Student: The target is a DUF971 domain-containing protein from Xanthobacter: MVFKTIPAPEGETVKATVVFQHDAARRVEIVWLDEARRRRPAQISVSSKGPWRTPEGLAVGSRLQAVEAANGKPFLLYGFGWDYGGTTIGWEDGKLQHRPCRLLLRFQPREGAYPEELEGERELRSDLEAMRTADPEVYEMILMWD

The starting minibinder is: DRRRREREERIRELEAKRRAGTLSQEEKQELADLYMERGEEAPTPEARRRAYERFVIALAQVAGDPLIPER

Predicted structure:
């Protein structure tokens, strides 16, 4: 594993430990709260389809409707087409809220086009009809500690 | 060697605490560190992969939300 600079949103960069750098399926990125000692994870993320699952069985490639089912109720996410596009905002006190860390999922459309109402920096519900029809997939899964 | 034996003994102690649900946050971090050290000193690529998988799992447990590799 290696400690190196990786891309971050808004054109920024961050230092992270990359485990399994050359195994796309197992590759994991770790951002540290204590960067100098590489201790106390701030984030652990995966962004490729592979073996990693949450206890609920969620992974990269999970569909929005399956994520909603695991939450037990609708949740909030950003519209698509920008740096934080498709990112979960909150679980609305659903099952995925009740955990020691925050679970962030980033969704992407499965097809090249999507309705304009799903675009942009706006808060959308997972049960919005256009969103359910699109049924986007998770492309990144992040365990996050505040 | 003595350091390796001590590391493996400490891992066994911490793993027993994990099964009992009595790991402190410091002990969870220590277990992750020991798995990383095992991986860095592993004699084979397979042993290194297994140690690093356990490192990731243990590190996720520092925050209380495990990652589970597919079998």
């Amino acid at each position: 594993m290696v400690f190196k600079t990786i891309p971050a949103p808004e054109g920024e960069t961050v230092k992270a430990t990359v485990v399994f750098q050359h195994d796309a399926a197992r590759r994991v990125e770790i951002v540290w709260l204590d960067e100098a000692r590489r201790r106390r994870p701030a984030q652990i993320s995966v962004s490729s389809k592979g073996p990693w699952r949450t206890p609920e069985g969620l992974a990269v490639g999970s569909r929005l409707q399956a994520v909603e089912a695991a939450n037990g109720k609708p949740f909030l996410l950003y519209g698509f087409g920008w740096d934080y596009g498709g990112t979960t905002i909150g679980w609305e006190d659903g099952k995925l809220q009740h955990r020691p860390c925050r679970l962030l999922l980033r969704f992407q459309p499965r097809e090249g086009a999507y309705p304009e109402e799903l675009e942009g920096e706006r808060e959308l519900r997972s049960d919005l009809e256009a969103m359910r029809t699109a049924d986007p997939e998770v492309y990144e899964m992040i365990l996050m500690w505040d | 060697d003595r350091r390796r034996r001590e590391r493996e003994e400490r891992i066994r102690e911490l793993e027993a605490k994990r099964r009992a649900g009595t790991l402190s946050q410091e002990e969870k971090q220590e277990l992750a560190d020991l798995y990383m050290e095992r991986g860095e000193e592993a004699p084979t690529p397979e042993a290194r992969r297994r140690a690093y998988e356990r490192f990731v799992i243990a590190l996720a447990q520092v925050a209380g939300d495990p990652l589970i590799p597919e079998r």

Tutor: Every structure and binding effect we discuss is computed, not measured.

Student: In the binder's third helix, Glu53 touches target Phe20 and Trp52 and salt-bridges to Arg26, while Val62 meets target Pro41. Does Glu53Phe with Val62Arg improve affinity?

Tutor: No, predicted affinity drops, and the mutant has no reliable placement on the target. Losing the acid and putting a long, charged side chain beside Pro41 could each contribute.

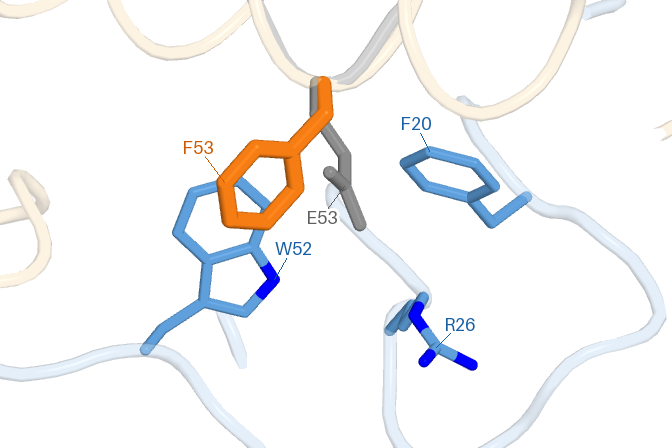
Binder Glu53Phe near target Phe20, Arg26 and Trp52, with the old side chain gray, the new one orange and target residues blue. The close-ups each come from a single predicted structure, whose polar contacts are dashed; the text goes by what most predictions agree on, which may be fewer bonds.

Student: Binder Phe55 lies against target Met1, Val19 and Ile30, and Ile68, in the tail loop, makes a backbone hydrogen bond with target Arg53. Which binds more tightly, Phe55Tyr with Ile68Val or the incumbent, our best design so far?

Tutor: Neither; they look equivalent in the predictions, so the incumbent stays. Tyr55 loses Ile30, and binder Leu59 loses target Ile44, but Val68 keeps the backbone bond. Both mutations preserve much of the original shape, which may explain the tolerance.

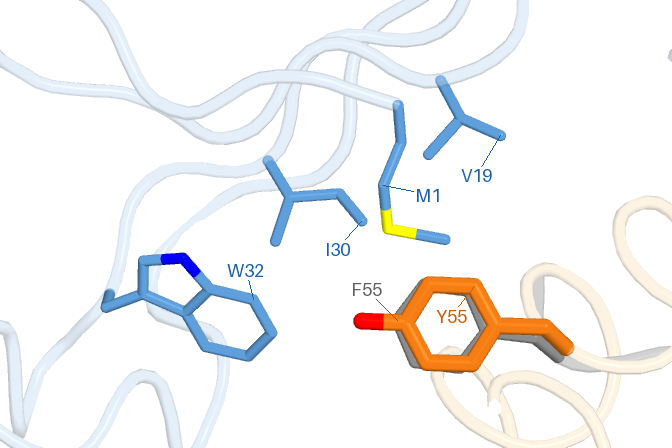
Phe55Tyr with target Met1, Val19, Ile30 and Trp32.

Student: Tyr52, in helix three, contacts target Met1, Val19 and Phe20, and Pro66, in the tail, meets target Pro55. Would Tyr52Phe with Pro66Glu be a gain or a loss?

Tutor: A large predicted gain, and this becomes the incumbent. Both residues keep their partners. Binder Ala63 adds a backbone hydrogen bond to target Trp145, while binder Asp65 reaches target Pro100 and bonds to Cys101's backbone. Shedding a hydroxyl may suit the nonpolar patch, and removing proline may let the tail settle, but I can't divide the credit.

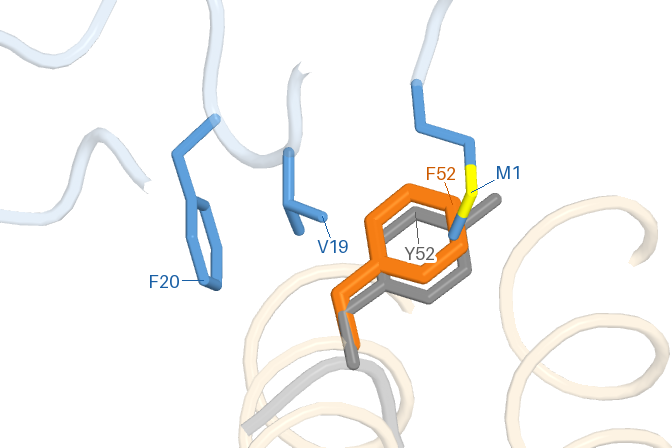
Tyr52Phe with target Met1, Val19 and Phe20.

Student: Ile57, in helix three, grazes target Trp52. The tail's Asp65 has those new contacts and a salt bridge to target Arg99. How do you rate Ile57Val with Asp65Trp?

Tutor: It probably underperforms the incumbent by a wide margin. Val57 still grazes Trp52, but Trp65 moves to target Thr54, His98, Leu103 and Leu143. The binder shifts, and its Gln29 loses target Arg39 and Arg40. Nonpolar bulk seems a poor substitute for the salt bridge.

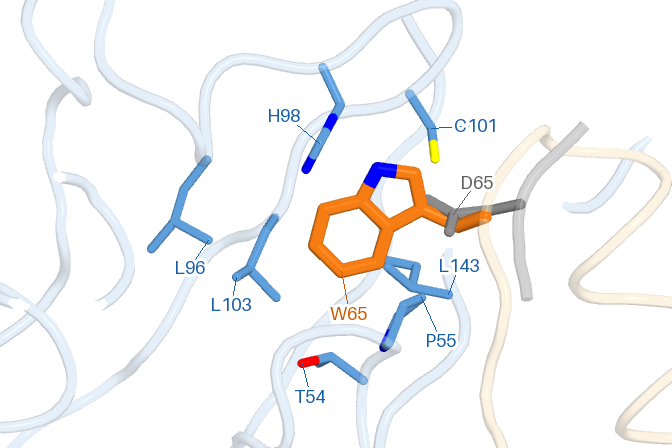
Asp65Trp with target Thr54, His98, Cys101, Leu103 and Leu143.

Student: Glu40, in helix two, only brushes target Met1, and the tail's Leu67 rests against target Trp52. Before I order Glu40Val with Leu67Trp, does it hurt binding?

Tutor: Yes, predicted binding suffers badly. Val40 has no lasting contact, while Trp67 spreads across target Ile44, Val46, Trp52, Met141 and Leu143, among others. However, the hydrogen bonds from binder Ala63 and Asp65 disappear. The large ring may gain its contacts by displacing its neighbours.

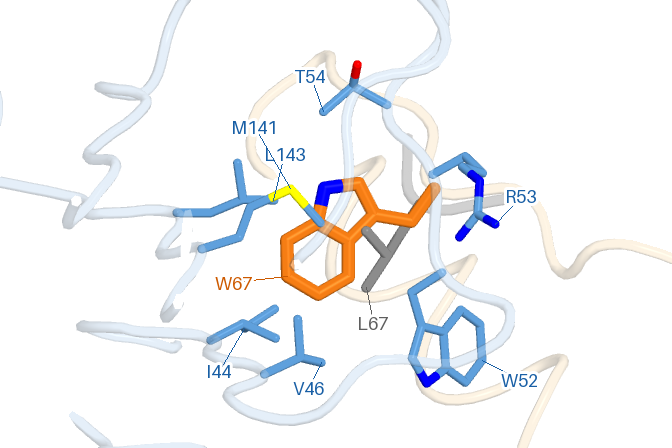
Leu67Trp with target Ile44, Val46, Trp52, Met141 and Leu143.

Student: Val56, in helix three, meets target Val19, Val28 and Trp52, and the tail's Pro69 also meets Trp52. How would Val56Ile with Pro69Ala change engagement?

Tutor: It strengthens predicted engagement, giving us a new incumbent. Ile56 keeps its partners and adds target Phe20, and Ala69 still touches Trp52. An extra carbon plausibly fills this hydrophobic patch better, though the tail mutation could matter too.

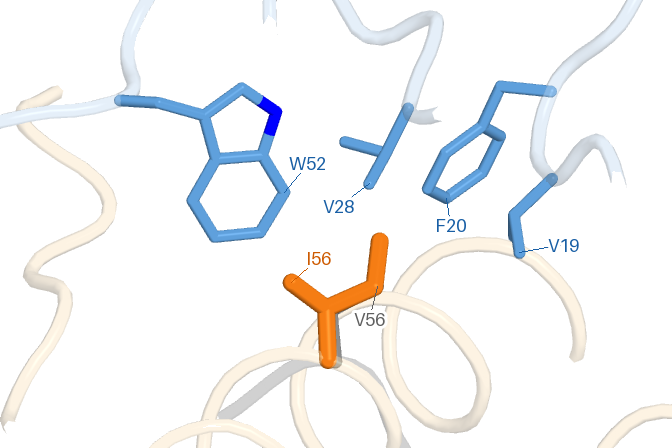
Val56Ile with target Val19, Phe20, Val28 and Trp52.

Student: With Ile56 in that patch and Ile57 against target Trp52, does Ile56Lys with Ile57Leu improve affinity?

Tutor: No, predicted affinity falls sharply, and no dependable binding arrangement emerges. Burying lysine's charge among nonpolar residues is the likely cost, although Leu57 isn't tested separately.

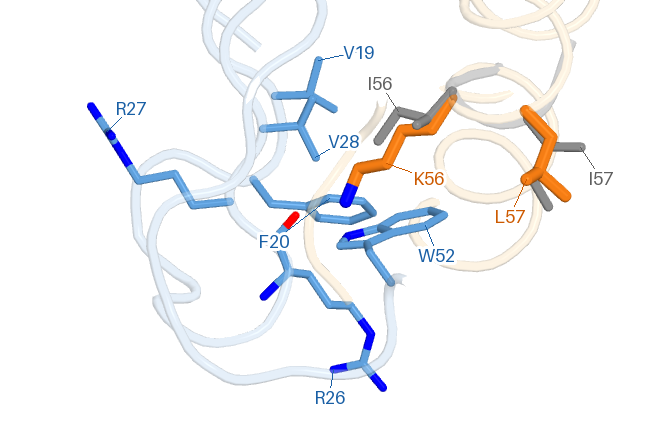
Ile56Lys and Ile57Leu, overlaid on the earlier design's pose, with target Val19, Phe20, Val28 and Trp52.

Student: Met36, in helix two, touches target Met1. The tail's Glu70 salt-bridges to target Arg53 and bonds backbone to backbone with Pro51. Which binds more tightly, Met36Ala with Glu70Phe or the incumbent?

Tutor: The incumbent is predicted to. Ala36 hardly reaches Met1, and Phe70 keeps the backbone bond and lies against Arg53 without pairing with its charge. A new bond from binder Glu40 to target Met1's backbone apparently doesn't compensate.

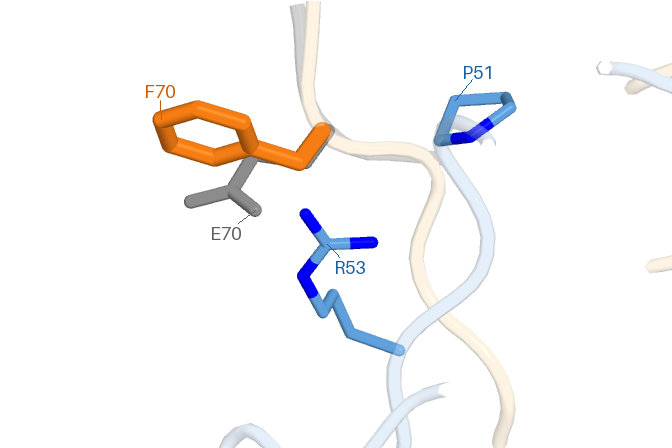
Glu70Phe with target Pro51 and Arg53.

Student: Binder Phe52 now contacts target Val19 and Phe20, and Phe55 contacts target Met1, Val19 and Ile30. Is Phe52Met with Phe55Trp a gain or a loss?

Tutor: A predicted loss. Both positions let go of Val19, though Trp55 gains target Trp32. Binder Leu59 and Val62 also lose target Ile44 and Pro41, respectively, suggesting that the reshaped helix face sits less snugly.

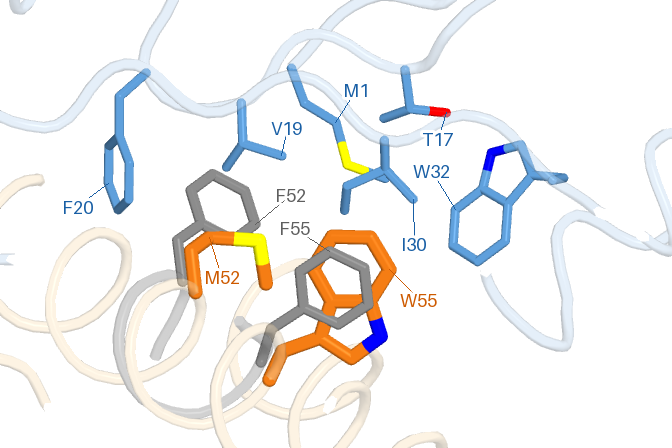
Phe52Met and Phe55Trp with target Met1, Val19, Phe20, Ile30 and Trp32.

Student: Ala63, at the end of helix three, touches target Trp145, and Asp65 pairs with target Arg99 beside Pro100 and Cys101. How would you evaluate Ala63Val with Asp65Asn?

Tutor: It probably falls far short of the incumbent. Val63 adds target Pro41 and Cys101, while Asn65 touches Cys101 and Leu143 but loses the salt bridge. Asparagine is nearly aspartate's shape, so the charge looks important, though crowding by valine may contribute.

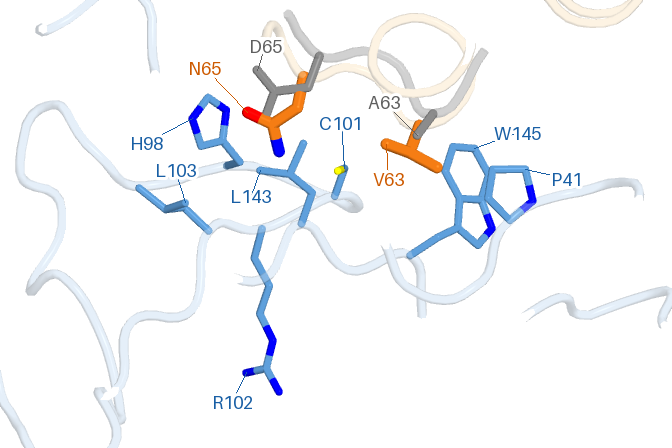
Ala63Val and Asp65Asn with target Pro41, Cys101, Leu143 and Trp145.

Student: In the tail, Glu66 touches target Pro55, and Ile68 has its backbone bond to target Arg53. Would Glu66Thr with Ile68Leu hurt binding?

Tutor: Yes, modelled binding suffers. Both interactions survive, so the contacts don't explain it.

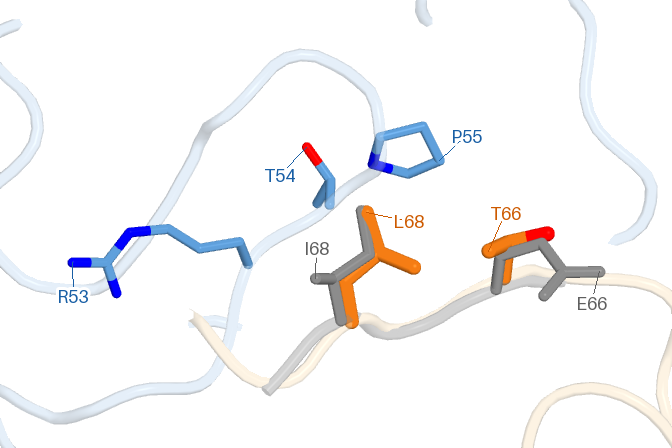
Glu66Thr and Ile68Leu with target Arg53, Thr54 and Pro55.

Student: Back to Ala63 by target Trp145 and Asp65 by target Arg99. How would Ala63Tyr with Asp65Leu change engagement?

Tutor: It greatly weakens predicted engagement. Tyr63 touches target Pro41 and Trp145, and Leu65 reaches only Leu143. The salt bridge is gone, and binder Phe55 and Ile57 lose target Val19 and Trp52, respectively. Again, added bulk and lost charge are both suspects.

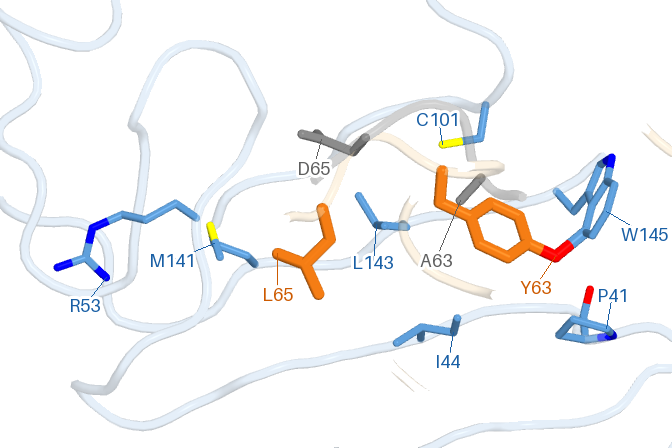
Ala63Tyr and Asp65Leu, with the old binder overlaid on the new pose, near target Pro41, Leu143 and Trp145.

Student: Gln61, in helix three, has no persistent target contact, and Ile68 holds target Arg53 through the backbone. Does Gln61Asp with Ile68Ser improve affinity?

Tutor: No, computed affinity drops a long way. Asp61 also lacks a steady partner, Ser68 keeps the bond, and binder Val62 loses target Pro41. That explains little. Aspartate may destabilize the helix, or serine may loosen the tail.

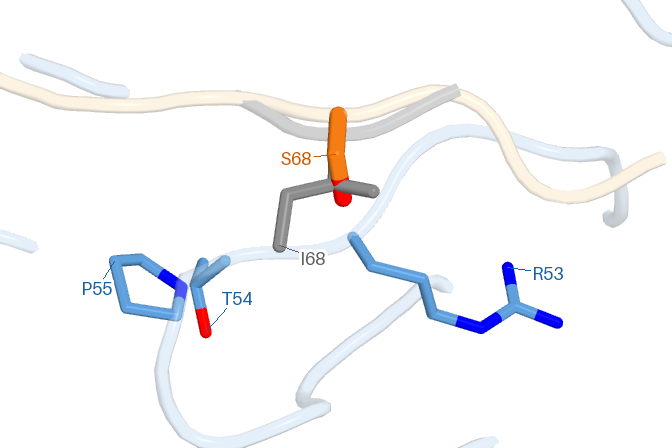
Ile68Ser with target Arg53, Thr54 and Pro55.

Student: Binder Phe52 meets target Val19 and Phe20, and Leu67 now leans on target Leu143. Between Phe52Met with Leu67Val and the incumbent, which binds more tightly?

Tutor: The incumbent, by a large predicted margin. Met52 keeps both partners, but Val67 trades Leu143 for target Trp52, and binder Glu66 loses target Pro55. Leucine may be the size that seats the tail, although Phe52Met has now appeared in both this and an earlier weaker mutant.

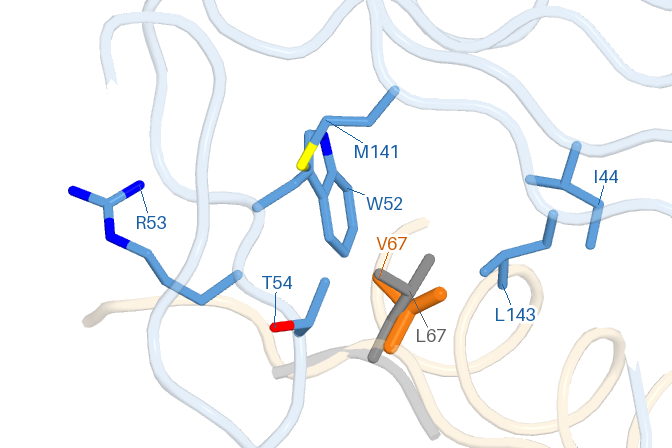
Leu67Val with target Trp52, Met141 and Leu143.

Student: Glu26, in helix two, just reaches target Arg39, and Ile68 bonds to target Arg53's backbone. Would Glu26Asp with Ile68Gly be a gain or a loss?

Tutor: A large predicted loss. The shorter Asp26 has no stable contact, and binder Ile57 loses target Trp52. Gly68 retains the bond, but its flexibility could make the tail costlier to hold in place.

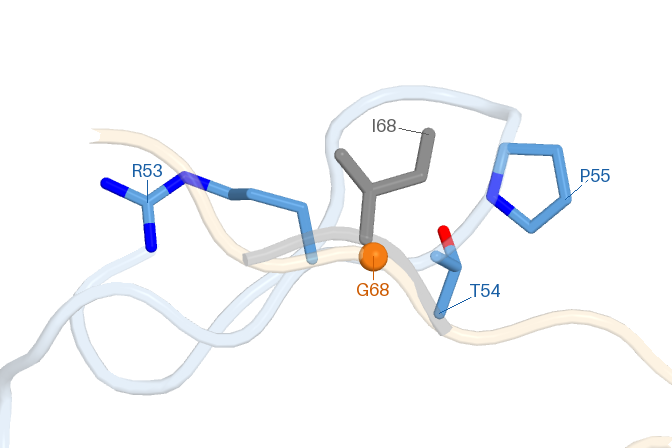
Ile68Gly with target Arg53, Thr54 and Pro55.

Student: Binder Asp65 pairs with target Arg99, and Ala69 touches target Trp52. How does Asp65Glu with Ala69Phe compare?

Tutor: It probably matches the incumbent, which we keep. Glu65 preserves the salt bridge and touches target Cys101, Leu143 and Trp145. Phe69 adds target Arg26 and Pro51 with no net benefit. Among our replacements for Asp65, only this acid comes without a loss, which supports a role for charge.

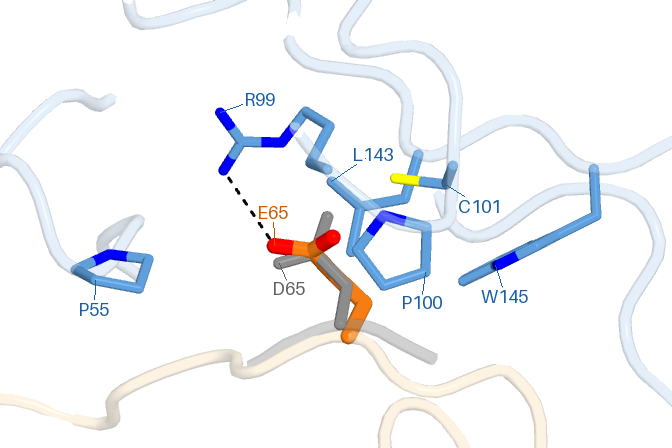
Asp65Glu with target Arg99, Cys101, Leu143 and Trp145.

Student: Binder Glu53 pairs with target Arg26 beside Phe20 and Trp52, and Ile68 bonds to target Arg53. Before I order Glu53Met with Ile68Asn, does it hurt binding?

Tutor: Yes, binding is expected to suffer severely. Met53 touches all three partners but cannot form the salt bridge, and Asn68 keeps its backbone bond. Both mutants lacking Glu53 fare worse, hinting that its charge matters, though each carries another mutation.

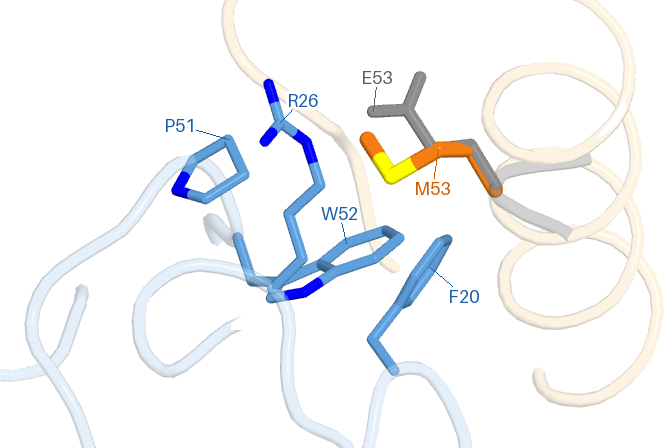
Glu53Met with target Phe20, Arg26 and Trp52.

Student: Binder Glu26 skims target Arg39, and Ile56 sits among target Val19, Phe20, Val28 and Trp52. What would Glu26Asp with Ile56Leu do to engagement?

Tutor: It weakens predicted engagement considerably. Asp26 again loses touch. Leu56 adds target Ile30, but binder Gln29, Ile57 and Val62 all lose interactions. Leucine's different branching may unseat the helix, yet Glu26Asp also occurs in the other large loss we saw with Gly68, so blame is uncertain.

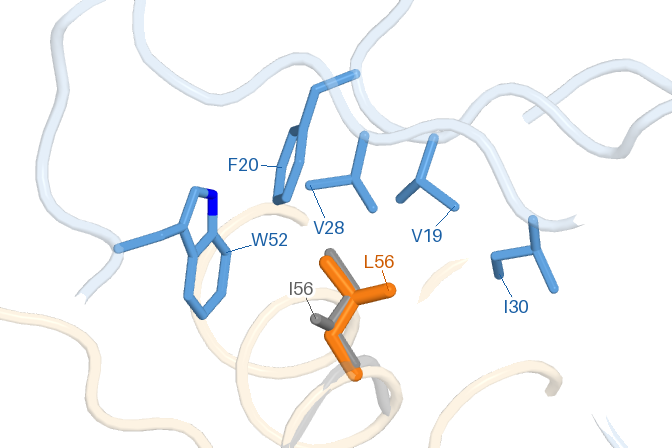
Ile56Leu with target Val19, Phe20, Val28, Ile30 and Trp52.

Student: Binder Ala63 rests against target Trp145, and Ile68 has its backbone bond to target Arg53. Does Ala63Gly with Ile68Val improve affinity?

Tutor: Yes, predicted affinity improves, and this becomes the incumbent. Gly63 makes a backbone hydrogen bond to Trp145, and Val68 keeps its bond while also nestling against Arg53. Glycine may ease the turn out of the helix. Val68 appeared in a neutral pair earlier, but neither mutation is isolated.

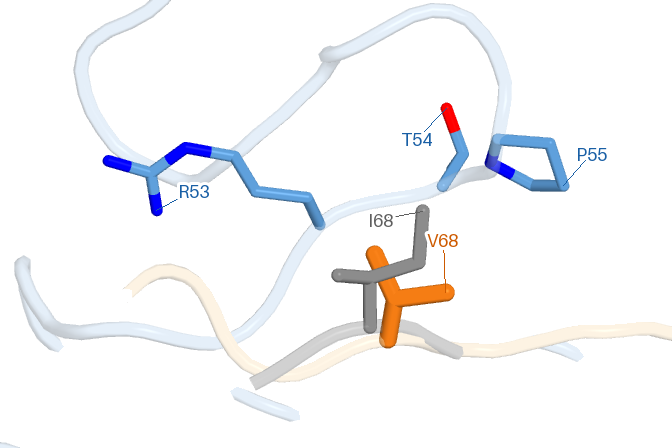
Ile68Val with target Arg53, Thr54 and Pro55.

Student: Which design is best overall?

Tutor: That last one, carrying Tyr52Phe, Val56Ile, Ala63Gly, Pro66Glu, Ile68Val and Pro69Ala. It is predicted to bind far better than the start, with a confidently modelled interface: DRRRREREERIRELEAKRRAGTLSQEEKQELADLYMERGEEAPTPEARRRAFERFIIALAQVGGDELVAER

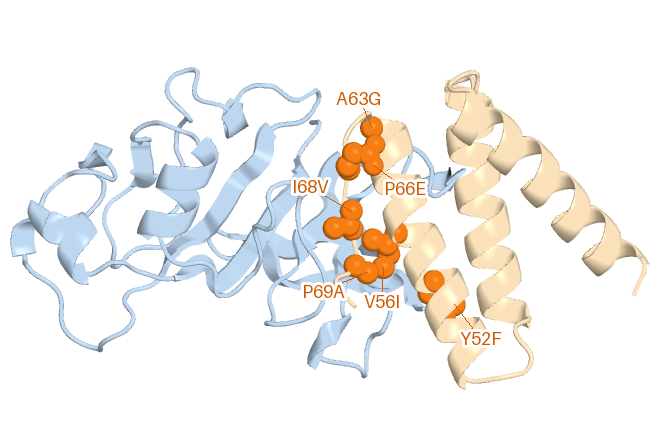
The final complex, with the target pale blue, the binder pale orange and side chains that differ from the start as orange spheres.

Student: So what does this target want from a binder?

Tutor: The predictions favor a closely fitting hydrophobic face on helix three: Phe52, Phe55, Ile56 and Leu59 against target Val19, Phe20, Val28, Ile30, Trp32 and Trp52. Around it, they favor binder acids facing target arginines: Glu26 and Asp33 at Arg39, Glu53 at Arg26, Asp65 or Glu65 at Arg99, and Glu70 at Arg53.

They also favor a tiny residue at binder position 63, leucine at 67, and beta-branched valine or isoleucine at 68, in a tail that bonds backbone to backbone with target Pro51 and Arg53. They argue against a charge at 56, neutralizing those acids where tested, and bulky rings at 63, 65 or 67, even when these touch more of the target. Since every mutant combines two mutations, these preferences remain inferences.